# Substitutions in a minibinder against a Fido domain-containing protein

The target is the Fido domain-containing protein of Rhizobium sp. AQ_MP, possibly a single domain of it.

Target sequence: MGVLACRLIVALSRAHAFIQGNKRNAWLSGVMFLNINGYDIVLPSIEANQFIGEEMTKVIRREVTEAVFLTHLDRFIVTL

Starting binder sequence: MSIEEIIKELLSKFSEEELEFFREFIENMDKGSDEEYLKRLFRKFLEKFGPKSAEYFHLLFIFLAALANQ

Computed backbone of the complex, before any changes:
Amino acid sequence: MGVLACRLIVALSRAHAFIQGNKRNAWLSGVMFLNINGYDIVLPSIEANQFIGEEMTKVIRREVTEAVFLTHLDRFIVTL
Amino acid sequence: MSIEEIIKELLSKFSEEELEFFREFIENMDKGSDEEYLKRLFRKFLEKFGPKSAEYFHLLFIFLAALANQ
């Protein structure tokens, strides 16, 4: 489930469909996908939010791989 | 099918109550409501109308964003 959510987030971000709010909208889409499938992402701190936001920018720019980005997301994915 | 046609088809799946809920979500998004509040609104929709309706909601969200970029 995390793999598919990660692929969706990255694909929507890179589609470059949005200049403003693109990361937020791609992220919300990933959360919706997870929620529909019985999961959530919980970022427990301001530091975790900043870290994931920065890693998301890196994966969009292909500075890190989707696999690496998934390793960062996966520990925050919980069951509903 | 065009993006507009896809959106029309997806909207046809919604009852009036579902449409009102989706409109409220978009309005809150447009006035800059934070991400956590938007997540809570979506969660309420999922709980009230079930996962199938939530799939249509999710697709509508994606395709409206794509349309706005044309």

All structures and binding changes described here are computed predictions, not measurements.

## S33D

Does the S33D variant show enhanced predicted affinity over its parent, the starting binder?

Prediction: No, comparable, so the parent stays. Serine and aspartate in this binder loop both only graze target R24. Elsewhere, binder L38 loses contact with target L28, and binder K39 loses its salt bridge to target D40, without evident cost.

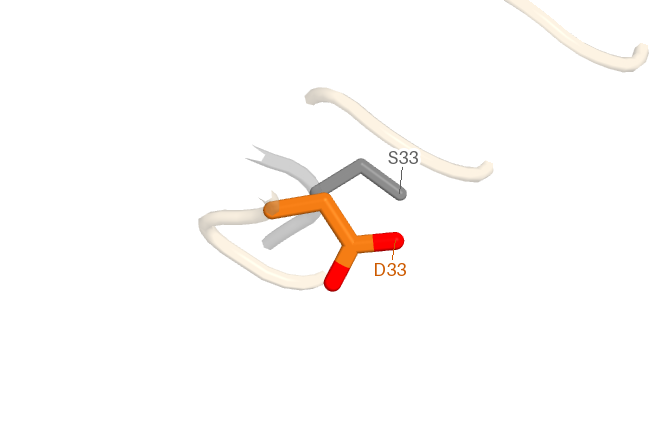
S33D, with the old side chain gray and the new one orange; target residues, otherwise blue, are too distant to appear. Throughout, dashed lines are the polar contacts of just the one model drawn; the text goes by what most predictions agree on, which may be fewer bonds.

## E35V

Is E35V predicted to strengthen or weaken binding?

Prediction: Strengthen it, and this variant becomes the parent. In binder helix 3, glutamate hydrogen-bonds to and rests against target W27, whereas valine leans on target R24. A small nonpolar group may be cheaper to bury here than a carboxylate.

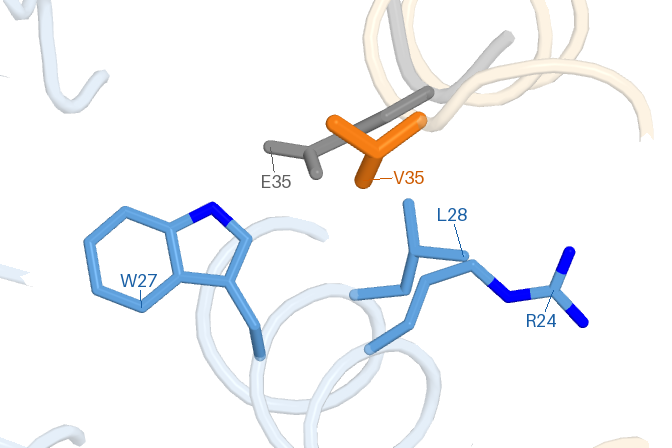
E35V with target R24, W27 and L28.

## H58N

How does H58N affect the computed favourability of binding?

Prediction: It goes down. H58, in binder helix 4, hydrogen-bonds to the backbone and side chain of target S29 while nestling against S29, M32, F33 and I36. Asparagine preserves the hydrogen bonds but packs only against M32, suggesting that the ring's fit matters too.

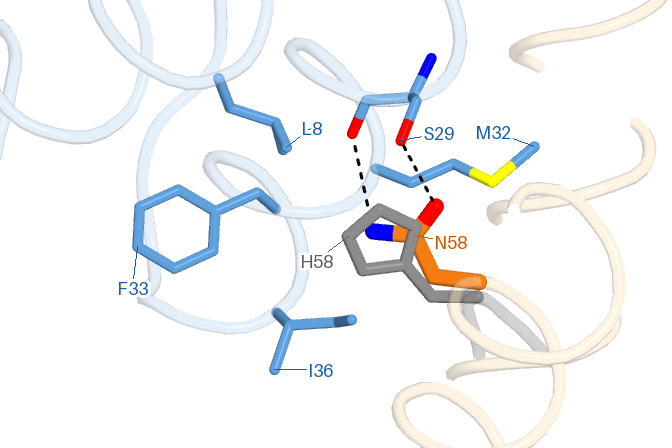
H58N with target S29, M32, F33 and I36.

## H58Y

Does H58Y favour or disfavour modelled binding?

Prediction: It disfavours it, so histidine stays. Tyrosine touches target S29, M32 and I36 and reaches L8, but gives up F33 and the hydrogen bonds to S29. Binder F57 also loses target M32. The site seems to need histidine's combination of packing and hydrogen bonding.

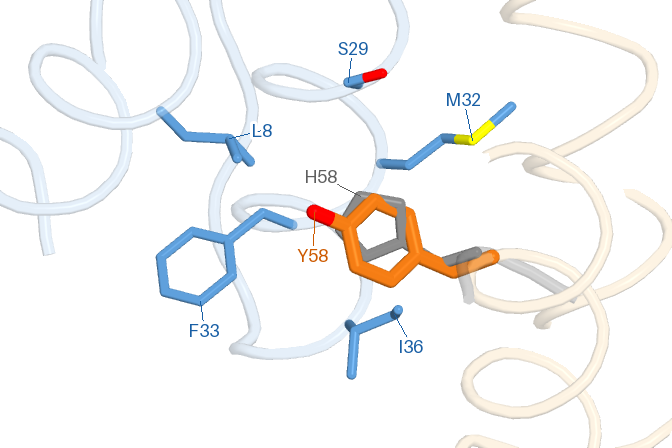
H58Y with target L8, S29, M32, F33 and I36.

## A65V

Does A65V cost anything in predicted binding?

Prediction: No, binding holds, and the parent is unchanged. Alanine in binder helix 4 touches target F18. Valine adds target N25, and binder N69 now meets F18, but the extra contact brings no clear gain.

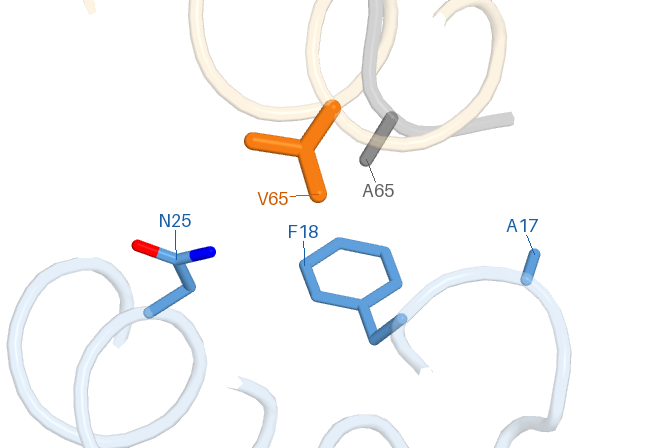
A65V with target A17, F18 and N25.

## L38K and A68L

Does combining L38K and A68L enhance predicted affinity over the parent?

Prediction: No, it diminishes it. In binder helix 3, lysine keeps leucine's contact with target L28. In helix 4, alanine sits against target I19, which the new leucine only skims. Either a charge beside nonpolar L28 or a poorer fit at I19 could be responsible, as neither substitution is tried alone.

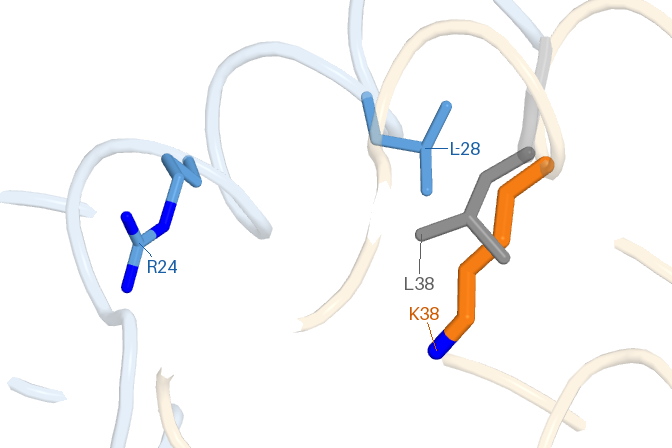
L38K with target R24 and L28.

## F42M

Is F42M expected to strengthen or weaken binding?

Prediction: Weaken it. Phenylalanine in binder helix 3 covers target M32, N35 and I36, while methionine meets L28 and M32. Binder L38 gains target R24, but binder F25 and F61 lose M32, and binder R43 stops packing against N35. The rigid ring may help organise its neighbours.

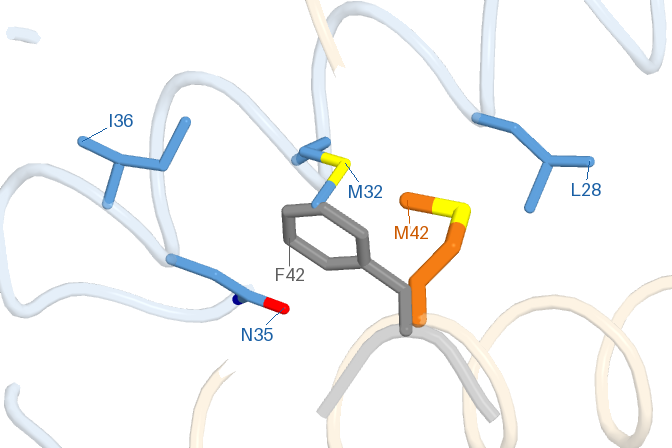
F42M with target L28, M32, N35 and I36.

## R43Q

What happens to the computed favourability of binding with R43Q?

Prediction: It rises, and R43Q joins E35V in the parent. Arginine in binder helix 3 touches target N35 and L80 and forms a salt bridge with D40. Glutamine stays against N35 and hydrogen-bonds to both N35 and D40, so a shorter, neutral side chain may fit this polar patch better.

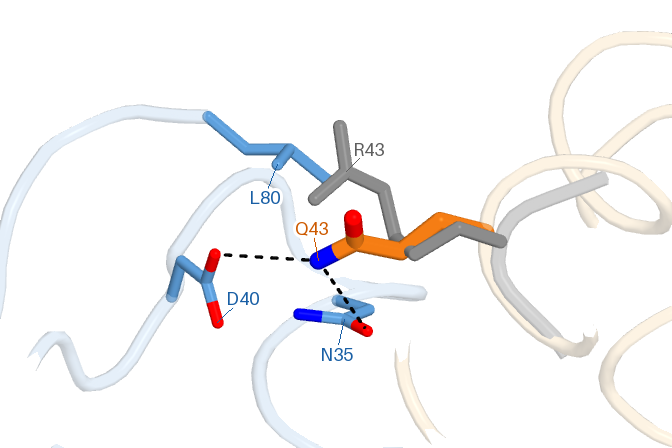
R43Q with target N35, D40 and L80.

## F61E

Does F61E favour or disfavour predicted binding?

Prediction: It strongly disfavours it. Phenylalanine in binder helix 4 lies among target F18, N25, L28, S29 and M32. The variant cannot be placed reliably, so its contacts are unknown. Replacing the ring with a charge in this largely nonpolar site is the likely problem.

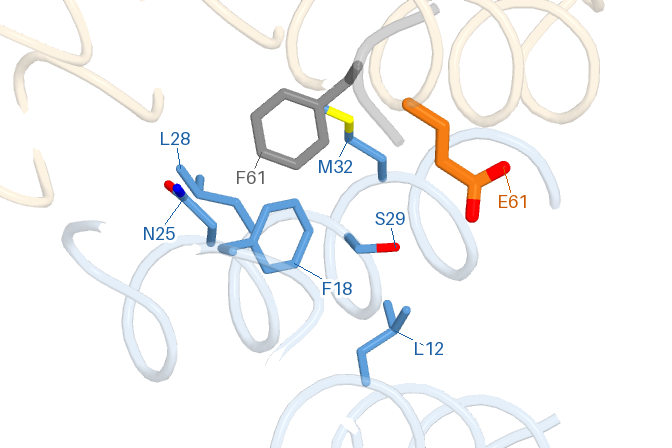
F61E overlaid on the parent's pose, with target F18, N25, L28, S29 and M32.

## Q43R and H58S

Do Q43R and H58S together cost anything in modelled binding?

Prediction: Yes, a great deal. Arginine restores the salt bridge to target D40 in place of glutamine's hydrogen bonds, undoing an earlier gain. Serine touches only target M32, losing histidine's wider packing and hydrogen bonds to S29. New contacts from binder I62 and A68 do not compensate. Both substitutions probably contribute, though H58S is never tried alone.

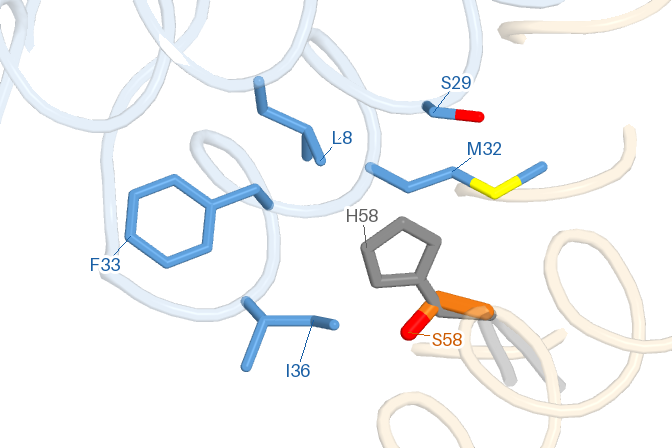
H58S with target S29, M32, F33 and I36.

## S33R

Does the S33R variant show higher predicted affinity than the parent?

Prediction: No, it is comparable. Like serine and aspartate, arginine in this binder loop hardly reaches target R24, which may explain why neither charge matters.

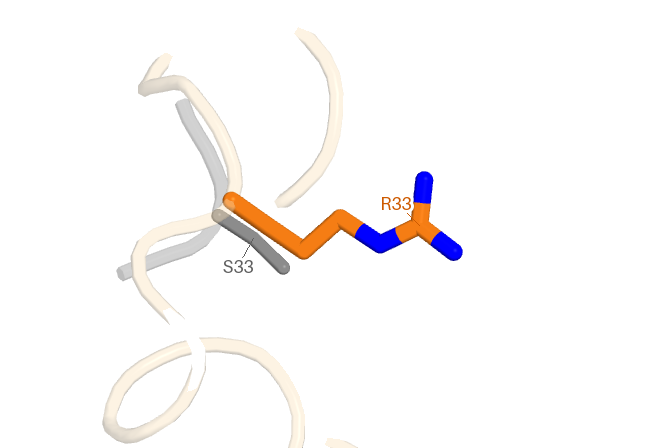
S33R, with no target residue near enough to show.

## F25W

Is F25W predicted to tighten or loosen binding?

Prediction: Neither, and the parent keeps F25. Both rings in binder helix 2 rest on target M32. A hydrogen bond appears between the backbone of binder S33 and target R24, without clear benefit.

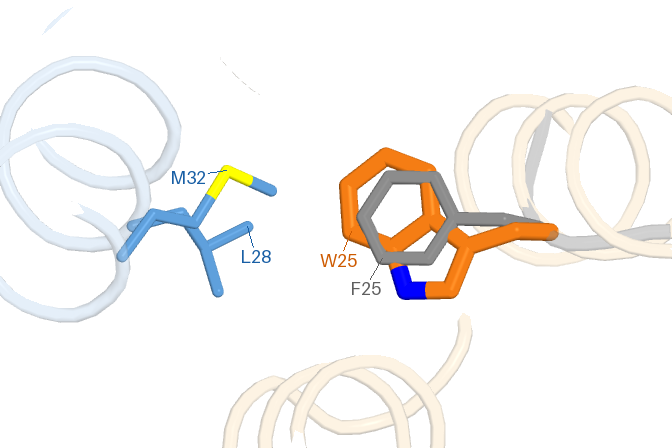
F25W with target L28 and M32.

## P51K and A65I

How do P51K and A65I together affect the computed favourability of binding?

Prediction: It goes up, and both helix 4 substitutions enter the parent. Lysine settles against target I36, which proline only brushes, and isoleucine adds target N25 to alanine's contact with F18. Binder F61 loses F18, and binder N69 loses a hydrogen bond to the backbone of target H16. Fuller packing may explain the gain, but neither substitution can be credited alone, and A65V reaches the same target residues without benefit.

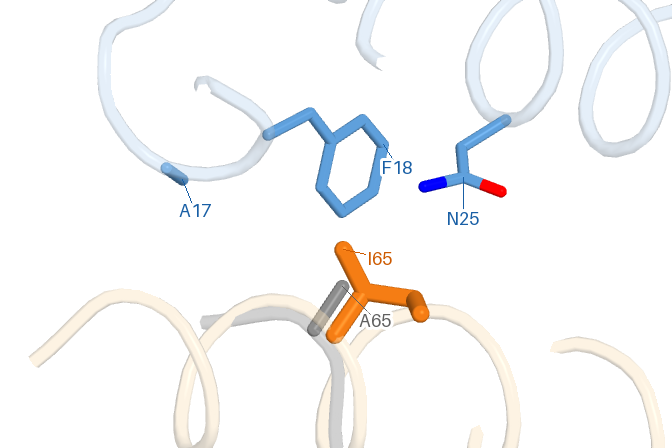
A65I with target A17, F18 and N25.

## Q43I

Does Q43I favour or disfavour modelled binding?

Prediction: Neither, it seems, so glutamine stays. Isoleucine remains against target N35 but cannot hydrogen-bond to it or to D40. The gain from R43Q may therefore owe more to removing arginine than to adding those bonds.

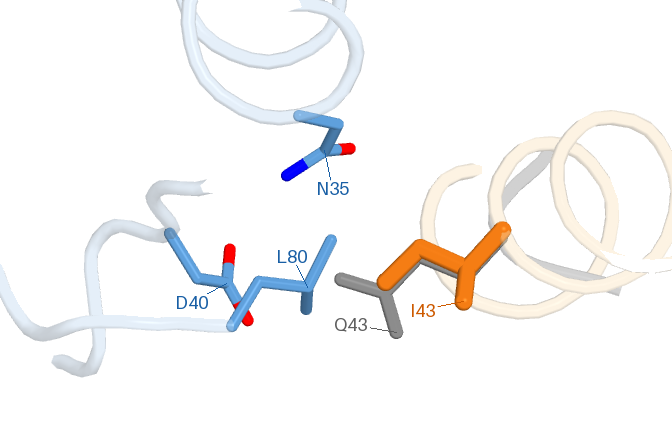
Q43I with target N35, D40 and L80.

## M29N

Does M29N carry a cost in predicted binding?

Prediction: No, binding holds, and the parent stands. Methionine in binder helix 2 hydrogen-bonds to target R24 through its backbone, while asparagine bonds to R24 and N25. Binder S33 and N69 also gain hydrogen bonds, and binder V35 loses target L28. The new bonds may merely replace those made with water.

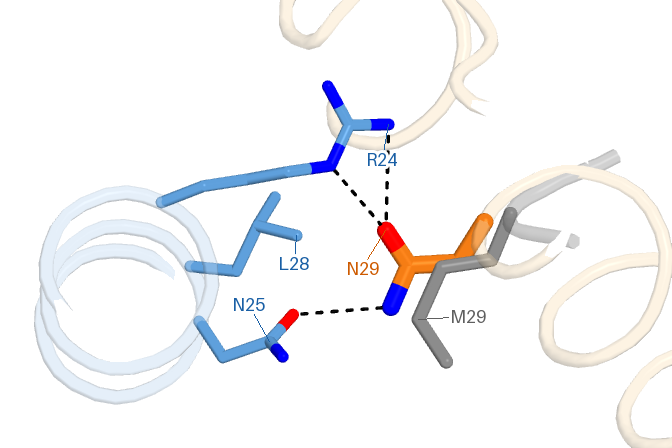
M29N with target R24, N25 and L28.

## M29N and A66L

Does pairing M29N with A66L enhance predicted affinity over the parent?

Prediction: No, it is comparable, and neither is kept. Asparagine again hydrogen-bonds to target R24 and N25. In binder helix 4, alanine lies at the fringe of target A17 and F18, and leucine only grazes A17, so its bulk apparently goes unused.

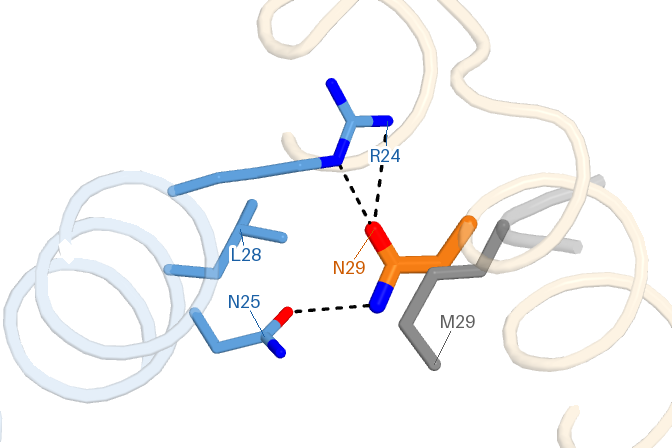
M29N in the paired variant, with target R24, N25 and L28.

## What the predictions favour

The best design carries E35V, R43Q, P51K and A65I. It is predicted to bind far better than the starting binder, with a confidently modelled interface.

Final sequence: MSIEEIIKELLSKFSEEELEFFREFIENMDKGSDVEYLKRLFQKFLEKFGKKSAEYFHLLFIFLIALANQ

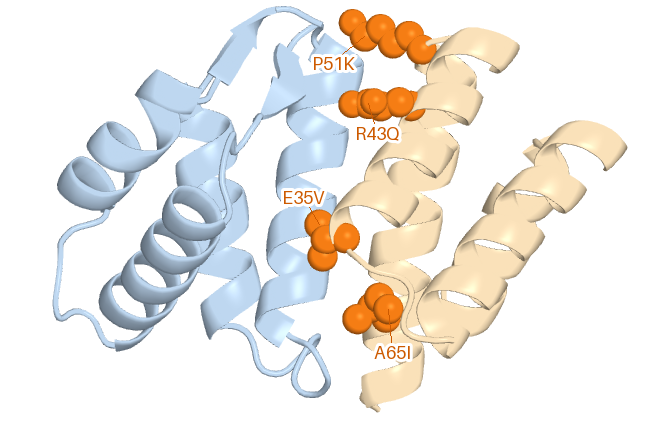
The final complex, with the target pale blue, the binder pale orange and the substituted side chains as orange spheres.

The predictions favour a core of binder rings against the target helix that bears L28, S29, M32 and I36. F42 and F61 supply broad nonpolar packing, and H58 combines packing with hydrogen bonds to target S29. Every variant that replaces one of these fares worse.

Around that core, they favour valine over glutamate at binder position 35, and glutamine or isoleucine over arginine at 43, despite arginine's salt bridge. Binder K51 and I65 are favoured as a pair, against target I36 and the F18/N25 patch respectively. The substitutions tried at binder positions 25, 29, 33 and 66 make little difference, even when they add hydrogen bonds.

The predictions argue most strongly against glutamate at binder position 61 and against Q43R with H58S. They also disfavour methionine at 42, L38K with A68L, and side chains at 58 that offer only the packing or only the hydrogen bonds.